# Fitting a nanobody to the strands and helices of HicB

The surface this nanobody covers on its target, HicB from Pseudomonadota, consists of beta strands flanked by helices. It offers an exposed stretch of backbone, hydrophobic patches and several acidic side chains.

Target sequence: MTYFSYKGYKGTIEPQIETGTLYGKLAFIRDLITYEADTLPKLEAEFKTSVDTYLEDCAELGKTPDTPFKGSLNIRIGEELHRRVAIASCNRSINAFICSAIQEKLDRDSTSDQTSK

Starting nanobody sequence: EVQLLESGGGEVQPGGSLRLSCAASGFTFSDAAMSWYRQAPGKQREWVSIISRFGFTFYAESVKGRFTISRDNAKNTLYLQMSSLRAEDTAVYYCARNKVISPGVVIPERVDYWGQGTLVTVKP

The predicted pose of the binder on its target:
């Protein structure tokens, strides 16, 4: 996946072929900041403006800006679950096992709603 | 000058549907990002949805899949189609124009003009 990068933030790049436009959003943060344009160079310019605007808004409001999620978590799973995960991982990475389990749980929750979404 | 006039609120049964409209005037509607917010009694105003000038839409998690924002630039009108309504959706709903900093930047928290609101009541 290719991202724009500026001042420690990353931005997504999403084409809309039907309209010939592009949009994106600041990635890996909780706050929603989006940008859009009709060419890739303009989209990158709007991405940089969106980062600068976000930081200015946070300063004006006295809010600490979100720091992008790094993909590292400290979790406490208890001694017995830790033992079971270690055994179940066998000769594979415990990290890979946990990532797979998290993915399965997230996928299951997103499909449990019968609204067909 | 700038006017945002909401309509379409009312009472509805749980599971029902309503369509809110916001007639806009006093600015170039097609150049603006537009939002819906709501405020339940005794609570803070909360963001519901935003639509960019290019028509890209984003939703609060609590309404995703149930509400649809849309715009008609020829009529200078913003819409919110609400379905599968629940008691917790009871609120005054506000049309909002988002502040323009750059034509392509959309930040839901940046609102520079608010409508007067329309009440939606979902019966218990």
């Amino acid at each position: 996946m290719t991202y724009f990068s500026y001042k420690g933030y990353k931005g997504t790049i999403e084409p809309q072929i039907e309209t010939g436009t592009l949009y994106g959003k600041l990635a890996f943060i909780r706050d929603l900041i989006t940008y859009e344009a009709d060419t890739l160079p303009k989209l990158e310019a709007e991405f940089k403006t969106s980062v600068d605007t976000y930081l200015e808004d946070c300063a004006e409001l006295g809010k600490t800006p979100d720091t992008p999620f790094k993909g590292s978590l400290n979790i406490r799973i208890g001694e017995e679950l830790h033992r079971r995960v270690a055994i179940a991982s066998c000769n594979r990475s415990i990290n890979a096992f946990i990532c797979s389990a998290i993915q399965e749980k997230l996928d299951r929750d997103s499909t449990s709603d019968q609204t067909s979404k | 000058e700038v006017q945002l006039l909401e309509s379409g609120g009312g009472e509805v049964q749980p599971g029902g549907s309503l369509r809110l409209s916001c007639a806009a005037s006093g600015f170039t509607f097609s150049d603006a990002a537009m939002s819906w917010y709501r405020q339940a009694p005794g609570k803070q105003r909360e963001w519901v949805s935003i639509i960019s000038r290019f028509g890209f839409t984003f939703y609060a998690e609590s309404v995703k899949g149930r509400f649809t924002i849309s715009r008609d630039n020829a009529k200078n009108t913003l819409y919110l189609q609400m379905s599968s309504l629940r008691a917790e959706d009871t609120a005054v709903y506000y049309c909002a124009r988002n502040k323009v900093i750059s034509p392509g930047v959309v930040i839901p928290e940046r609102v520079d003009y608010w409508g007067q609101g329309t009440l939606v009541t979902v019966k218990p």

All structures and binding effects described here are computed predictions, with no laboratory measurement behind them. Residues are numbered sequentially along each chain, without an antibody numbering scheme. Each trial alters the parent sequence, meaning the best design so far, and is compared with it.

## The CDR3 loop

Binder E109 forms a salt bridge with target K63 and also lies near the negatively charged target D31. What is E to T at position 109 likely to do to binding? Likely enhance it, and this variant becomes the parent sequence. T109 has no lasting contact with the target, so relief from charge repulsion probably outweighs the lost salt bridge.

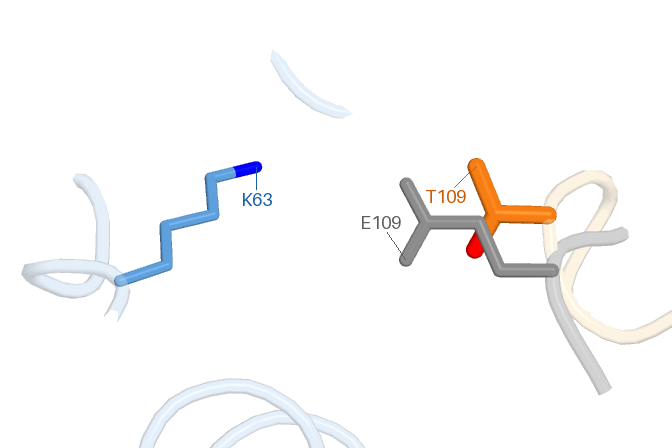
E to T at position 109 near target K63, with the old side chain gray, the new one orange and the target residue blue. Only one of the repeated predictions is pictured each time, with dashes for its possible hydrogen bonds; only those that persist from model to model count as bonds in the text.

## CDR2, CDR3 and the target's strands

Binder I50 only grazes target L32, while binder F56 rests against target Q16, T21, L22, Y23 and E36. Are I to P at position 50 and F to L at position 56 predicted to strengthen or weaken binding? They are predicted to weaken it, and neither is kept.

P50 meets target L32, but L56 retains only target Y23 and E36. Binder R53 loses its salt bridge to target E36, and binder F54 leaves target T21 and A37. Proline may distort the strand leading into CDR2, although the two effects cannot be separated.

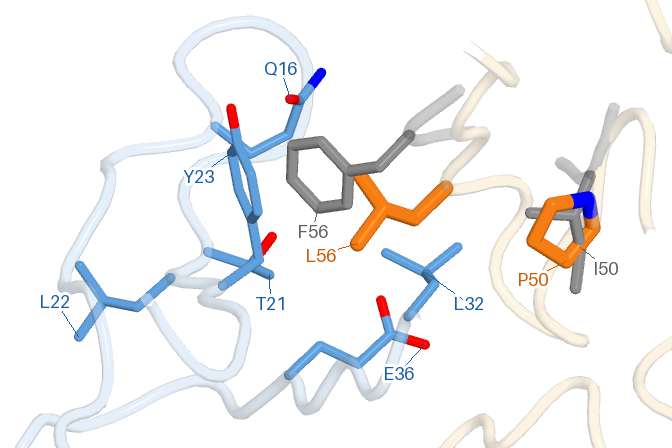
I to P at position 50 and F to L at position 56, with target Q16, Y23, L32 and E36.

Binder F54 lies against target T21, E36 and A37 and has a backbone hydrogen bond to E36. Binder G104 bonds through its backbone to target E36 and E46. Is predicted binding lower or higher after F to L at position 54 and G to K at position 104? Far lower, so the parent sequence stays. The variant cannot be placed reliably on the target. Lysine may crowd a spot suited to glycine, but there are no dependable contacts to confirm this.

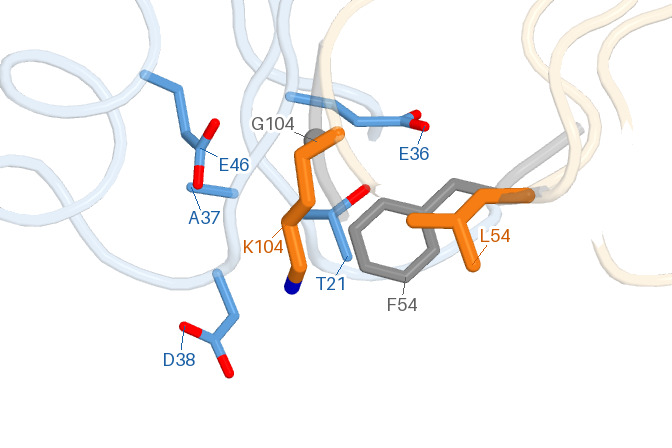
F to L at position 54 and G to K at position 104, with target T21, E36, A37 and E46.

Binder G55 has no persistent target contact, whereas its neighbor F56 spreads across the patch around target Y23. With G to A at position 55 and F to V at position 56, is the nanobody expected to hold on as well as before? Yes, and even better, so both substitutions enter the parent sequence.

V56 touches target Q16 and Y23, and binder A55 and F54 gain backbone hydrogen bonds to Q16. Binder framework residue R86 also bonds to the backbone of target D113. Together, the substitutions may let CDR2 settle into a better position for hydrogen bonding.

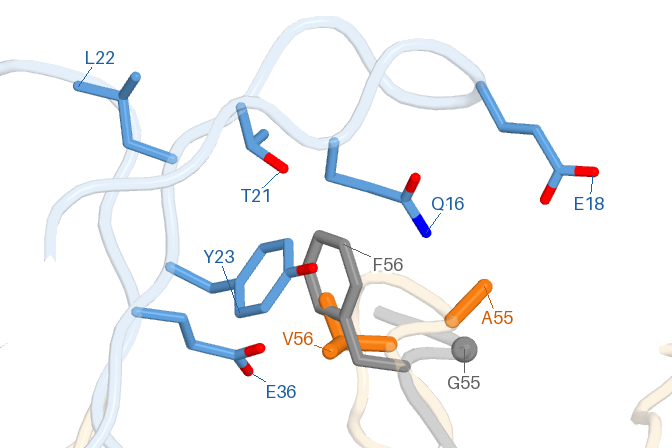
G to A at position 55 and F to V at position 56, with target Q16, T21, Y23 and E36.

Binder F54 now has backbone hydrogen bonds to target Q16 and T19 and still covers target T21, E36 and A37. Does F to G at position 54 enhance predicted binding? No, it reduces it, and F54 stays. G54 makes a backbone hydrogen bond to target E36, but the packing disappears, as do the links from binder R53 to target E36 and binder G104 to target E46. The ring probably both fills this patch and steadies the loop.

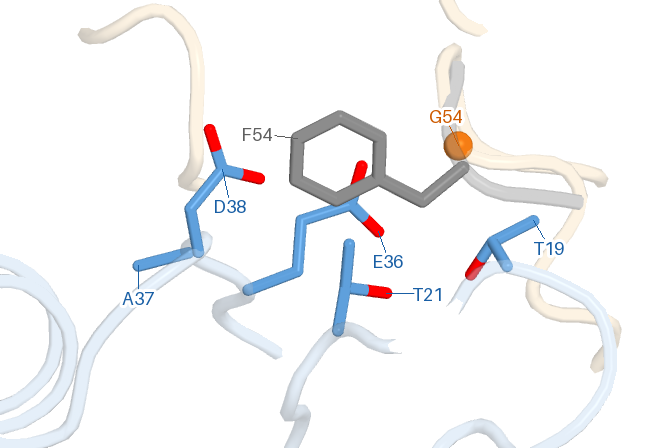
F to G at position 54, with target T19, T21, E36 and A37.

Binder S52 hydrogen-bonds to target E36, and binder V105 sits against T49 and S50 on a target helix. What are S to N at position 52 and V to I at position 105 likely to do to binding? Likely diminish it greatly, and both are dropped.

The new residues keep the same partners, with N52 also pressing against target E36. However, binder F54 leaves target A37, and the bonds from binder A55 to target Q16 and binder R86 to target D113 vanish. Either longer side chain could be nudging the nanobody out of place.

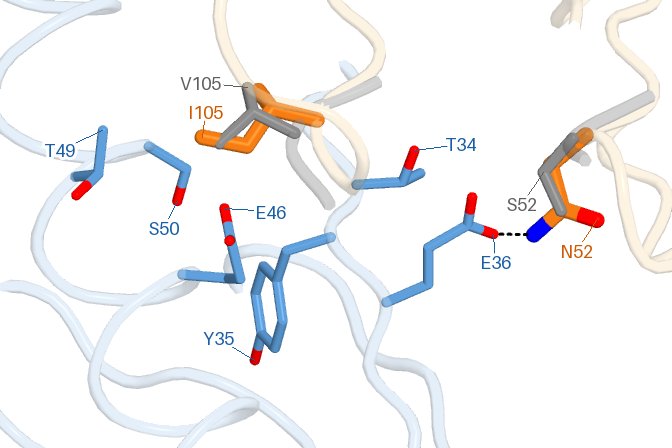
S to N at position 52 and V to I at position 105, with target E36, T49 and S50.

Binder R110 forms a salt bridge with target D57, while binder S52 has its bond to target E36. Is a variant with S to N at position 52 and R to Y at position 110 predicted to bind more strongly or more weakly? Much more weakly, leaving the parent sequence unchanged.

Y110 touches target D57 but cannot pair with its charge. N52 again bonds to and presses on target E36, and binder A55 and R86 again lose their hydrogen bonds. That repetition casts suspicion on asparagine, though neither trial isolates it.

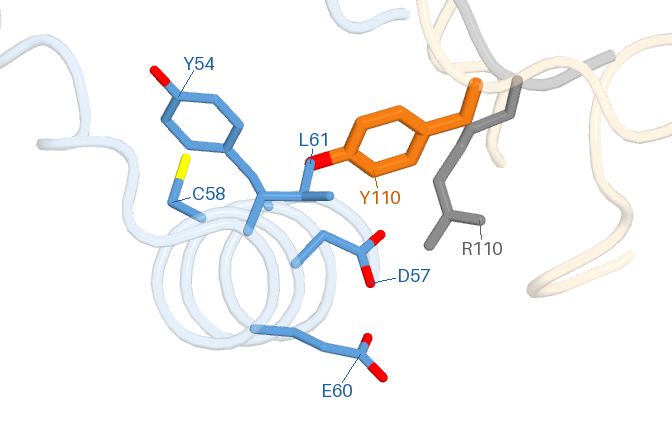
R to Y at position 110, with target Y54, D57 and L61.

Near the bond between binder S52 and target E36, binder A55 has a backbone hydrogen bond to target Q16. Is modelled binding lower or higher after S to T at position 52 and A to V at position 55? Higher, and the pair is carried forward.

Both bonds survive, while T52 adds packing against target E36 and V55 reaches target E18 and T19. These compact, branched side chains may improve the fit enough to offset the loss of binder R53's salt bridge and binder R86's hydrogen bond. Their separate contributions are unknown.

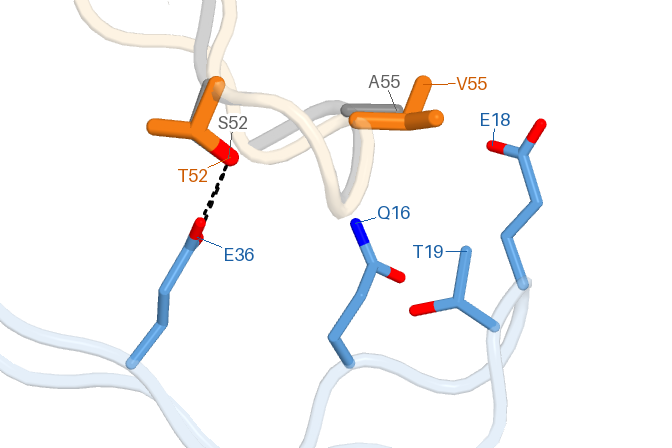
S to T at position 52 and A to V at position 55, with target Q16, E18, T19 and E36.

## The patch around target Y23 and L32

Binder F58 nestles against target Y23, L32 and T34. After F to T at position 58, is the nanobody expected to grip as well as before? No, far less well, so F58 is retained. T58 hydrogen-bonds to target Y23 and touches L32 but no longer covers T34. Binder F54 loses its bond to target T19, and binder V55 loses its links to target Q16 and E18. A small polar group seems a poor replacement for a broad hydrophobic ring.

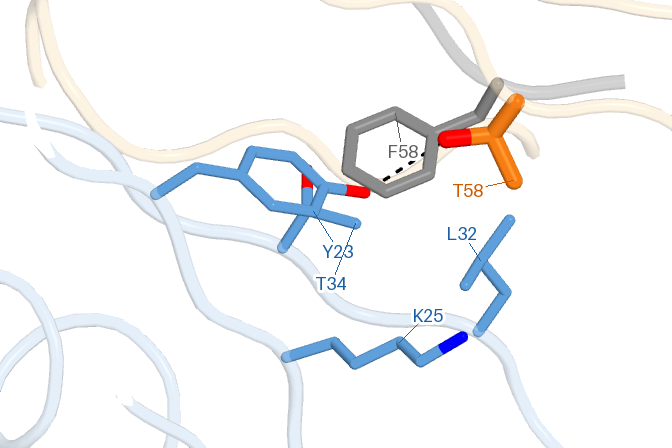
F to T at position 58, with target Y23, K25, L32 and T34.

Binder F58 occupies that same patch, and binder R110 lies against target D57 in a salt bridge. Do F to I at position 58 and R to N at position 110 enhance computed binding? No, they reduce it sharply and are discarded. I58 reaches only target T34, N110 offers target D57 a hydrogen bond without a charge, and binder V55 loses target E18. Both reduced coverage and lost charge pairing could contribute.

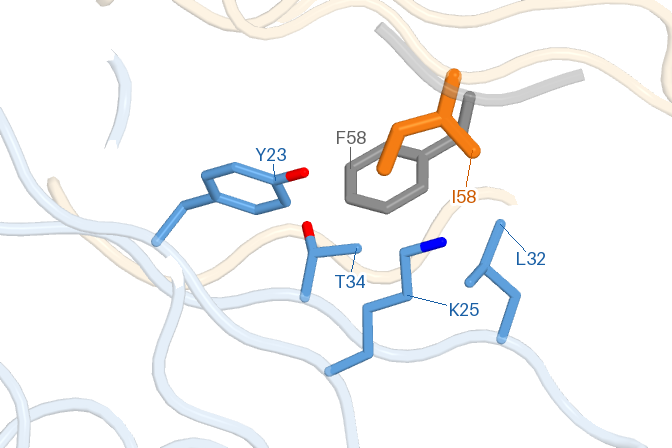
F to I at position 58, with target Y23, K25, L32 and T34.

## The target's helices and neighboring strand edge

Binder I101 touches target T53. What is I to V at position 101 likely to do to binding? Likely little or nothing, and the parent sequence keeps I101. Valine makes the same contact, suggesting that isoleucine's extra carbon adds little here.

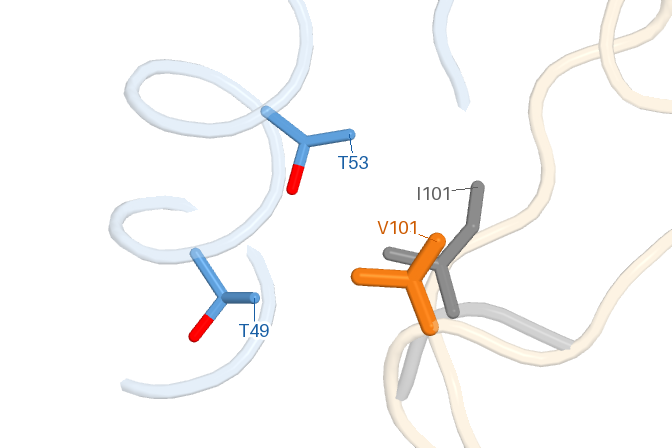
I to V at position 101, with target T49 and T53.

Binder R53 now just brushes target E36, while binder F54 covers target T21, E36 and A37 and has a backbone bond to target T19. Are R to N at position 53 and F to G at position 54 predicted to strengthen or weaken binding? The prediction is weaker binding, so neither is adopted.

N53 also scarcely meets target E36, and G54 makes a backbone bond to it. Binder I107 gains target D57, but binder V55 loses target E18, and binder S102 and G104 lose their bonds to target E46. The missing ring is a plausible cause, since removing it alone is also unfavorable.

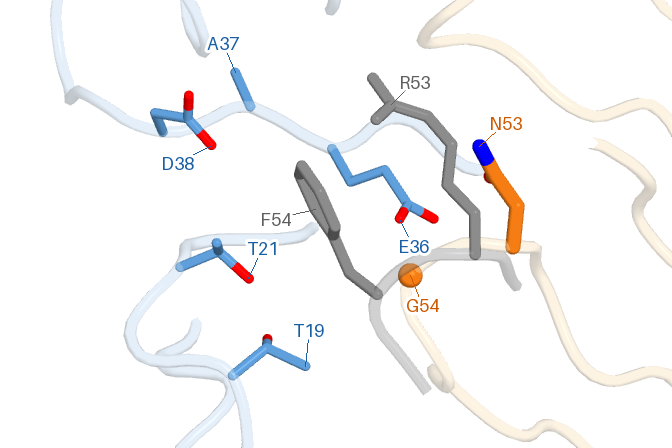
R to N at position 53 and F to G at position 54, with target T19, T21, E36 and A37.

Binder R53 remains at the fringe of target E36, and binder R110 is paired with target D57. Is expected binding lower or higher after R to S at position 53 and R to Y at position 110? Much lower, and both arginines stay. The nanobody docks differently, with S53 lacking a stable partner and Y110 lying against target L61 and K63. Every variant replacing R110 fares much worse, which suggests that its salt bridge matters, although each carries another substitution.

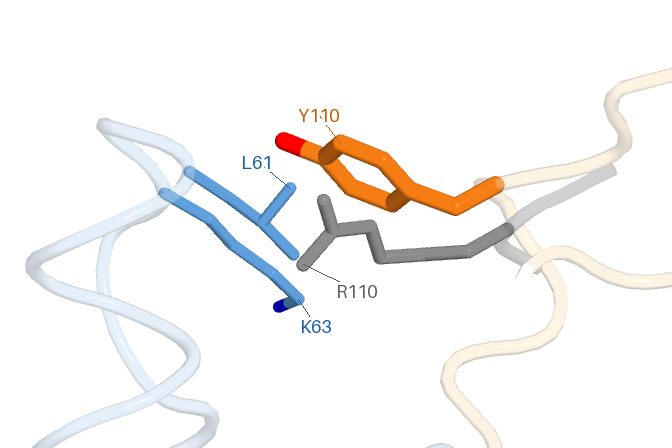
R to Y at position 110, with target L61 and K63 and the old binder overlaid on the new pose.

Binder S102 hydrogen-bonds to target E46. With S to I at position 102, is the nanobody predicted to hold on as well as before? No, it holds less well in the model, and serine remains. I102 touches target T49 and binder R53 regains its salt bridge, but backbone bonds from binder G104 to target E46 and binder V106 to target T34 are lost. Replacing a small hydroxyl-bearing residue with hydrophobic bulk probably shifts CDR3.

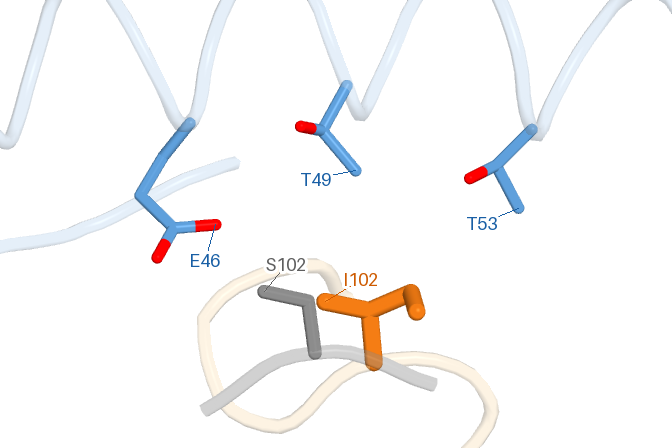
S to I at position 102, with target E46, T49 and T53.

Binder P108 rests on target L32. Does P to A at position 108 enhance predicted binding? Yes, it does, and alanine joins the parent sequence.

A108 keeps that contact and adds a hydrogen bond between its backbone and that of target L32. The likely reason is that alanine has the backbone NH that proline lacks. Binder I107 gains target D57, binder R110 gains target L61, and binder R86 forms a salt bridge with target D113. Meanwhile, binder V55 leaves target E18, and binder S102 and G104 lose their bonds to target E46, so those links appear dispensable here.

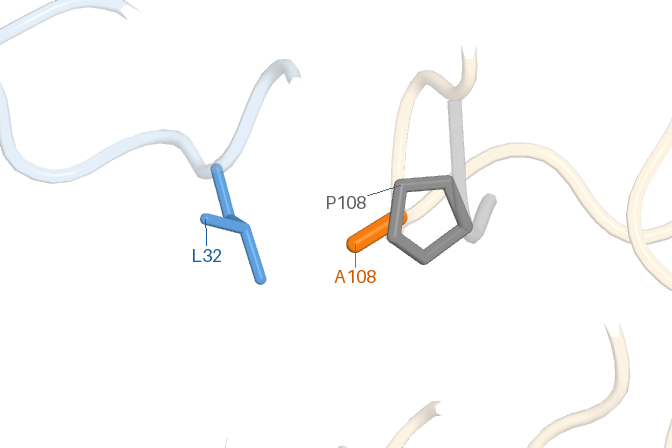
P to A at position 108, with target L32.

## The whole interface

The best design carries T52, V55, V56, A108 and T109. It is predicted to bind far better than the starting nanobody, and its interface is modelled with confidence.

Final nanobody sequence: EVQLLESGGGEVQPGGSLRLSCAASGFTFSDAAMSWYRQAPGKQREWVSIITRFVVTFYAESVKGRFTISRDNAKNTLYLQMSSLRAEDTAVYYCARNKVISPGVVIATRVDYWGQGTLVTVKP

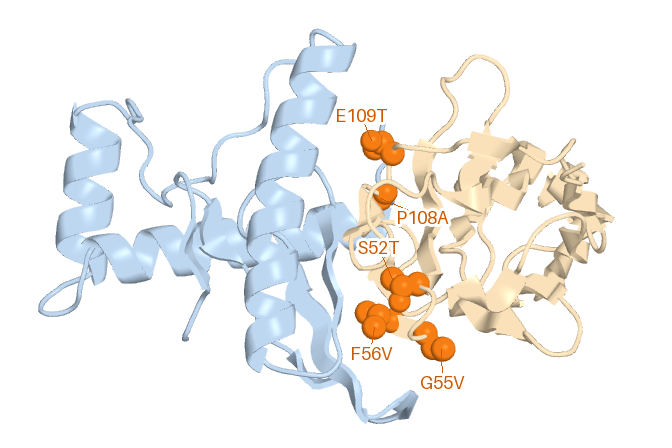
The final complex, with the target pale blue, the binder pale orange and side chains that differ from the start as orange spheres.

In CDR2, the predictions favor aromatic rings at binder positions 54 and 58, covering the patches around target T21 and L32 respectively. They also favor compact, branched neighbors, introduced in pairs: threonine at 52 bonding to target E36, and valines at 55 and 56 beside target Q16.

In CDR3, they favor backbone pairing of binder G104, V106 and A108 with target E36, T34 and L32. Hydrophobic binder residues at 101, 105 and 107 meet the helix around target T53, with isoleucine or valine serving at 101. The preferred binder also has a small polar residue at 102, a neutral one at 109 and arginine at 110 facing target D57.

The predictions argue against removing either ring, or placing isoleucine at 102, proline at 108 or glutamate at 109. Proline at 50, asparagine at 52, lysine at 104 and replacements for R110 also look unfavorable, though that evidence comes only from paired substitutions.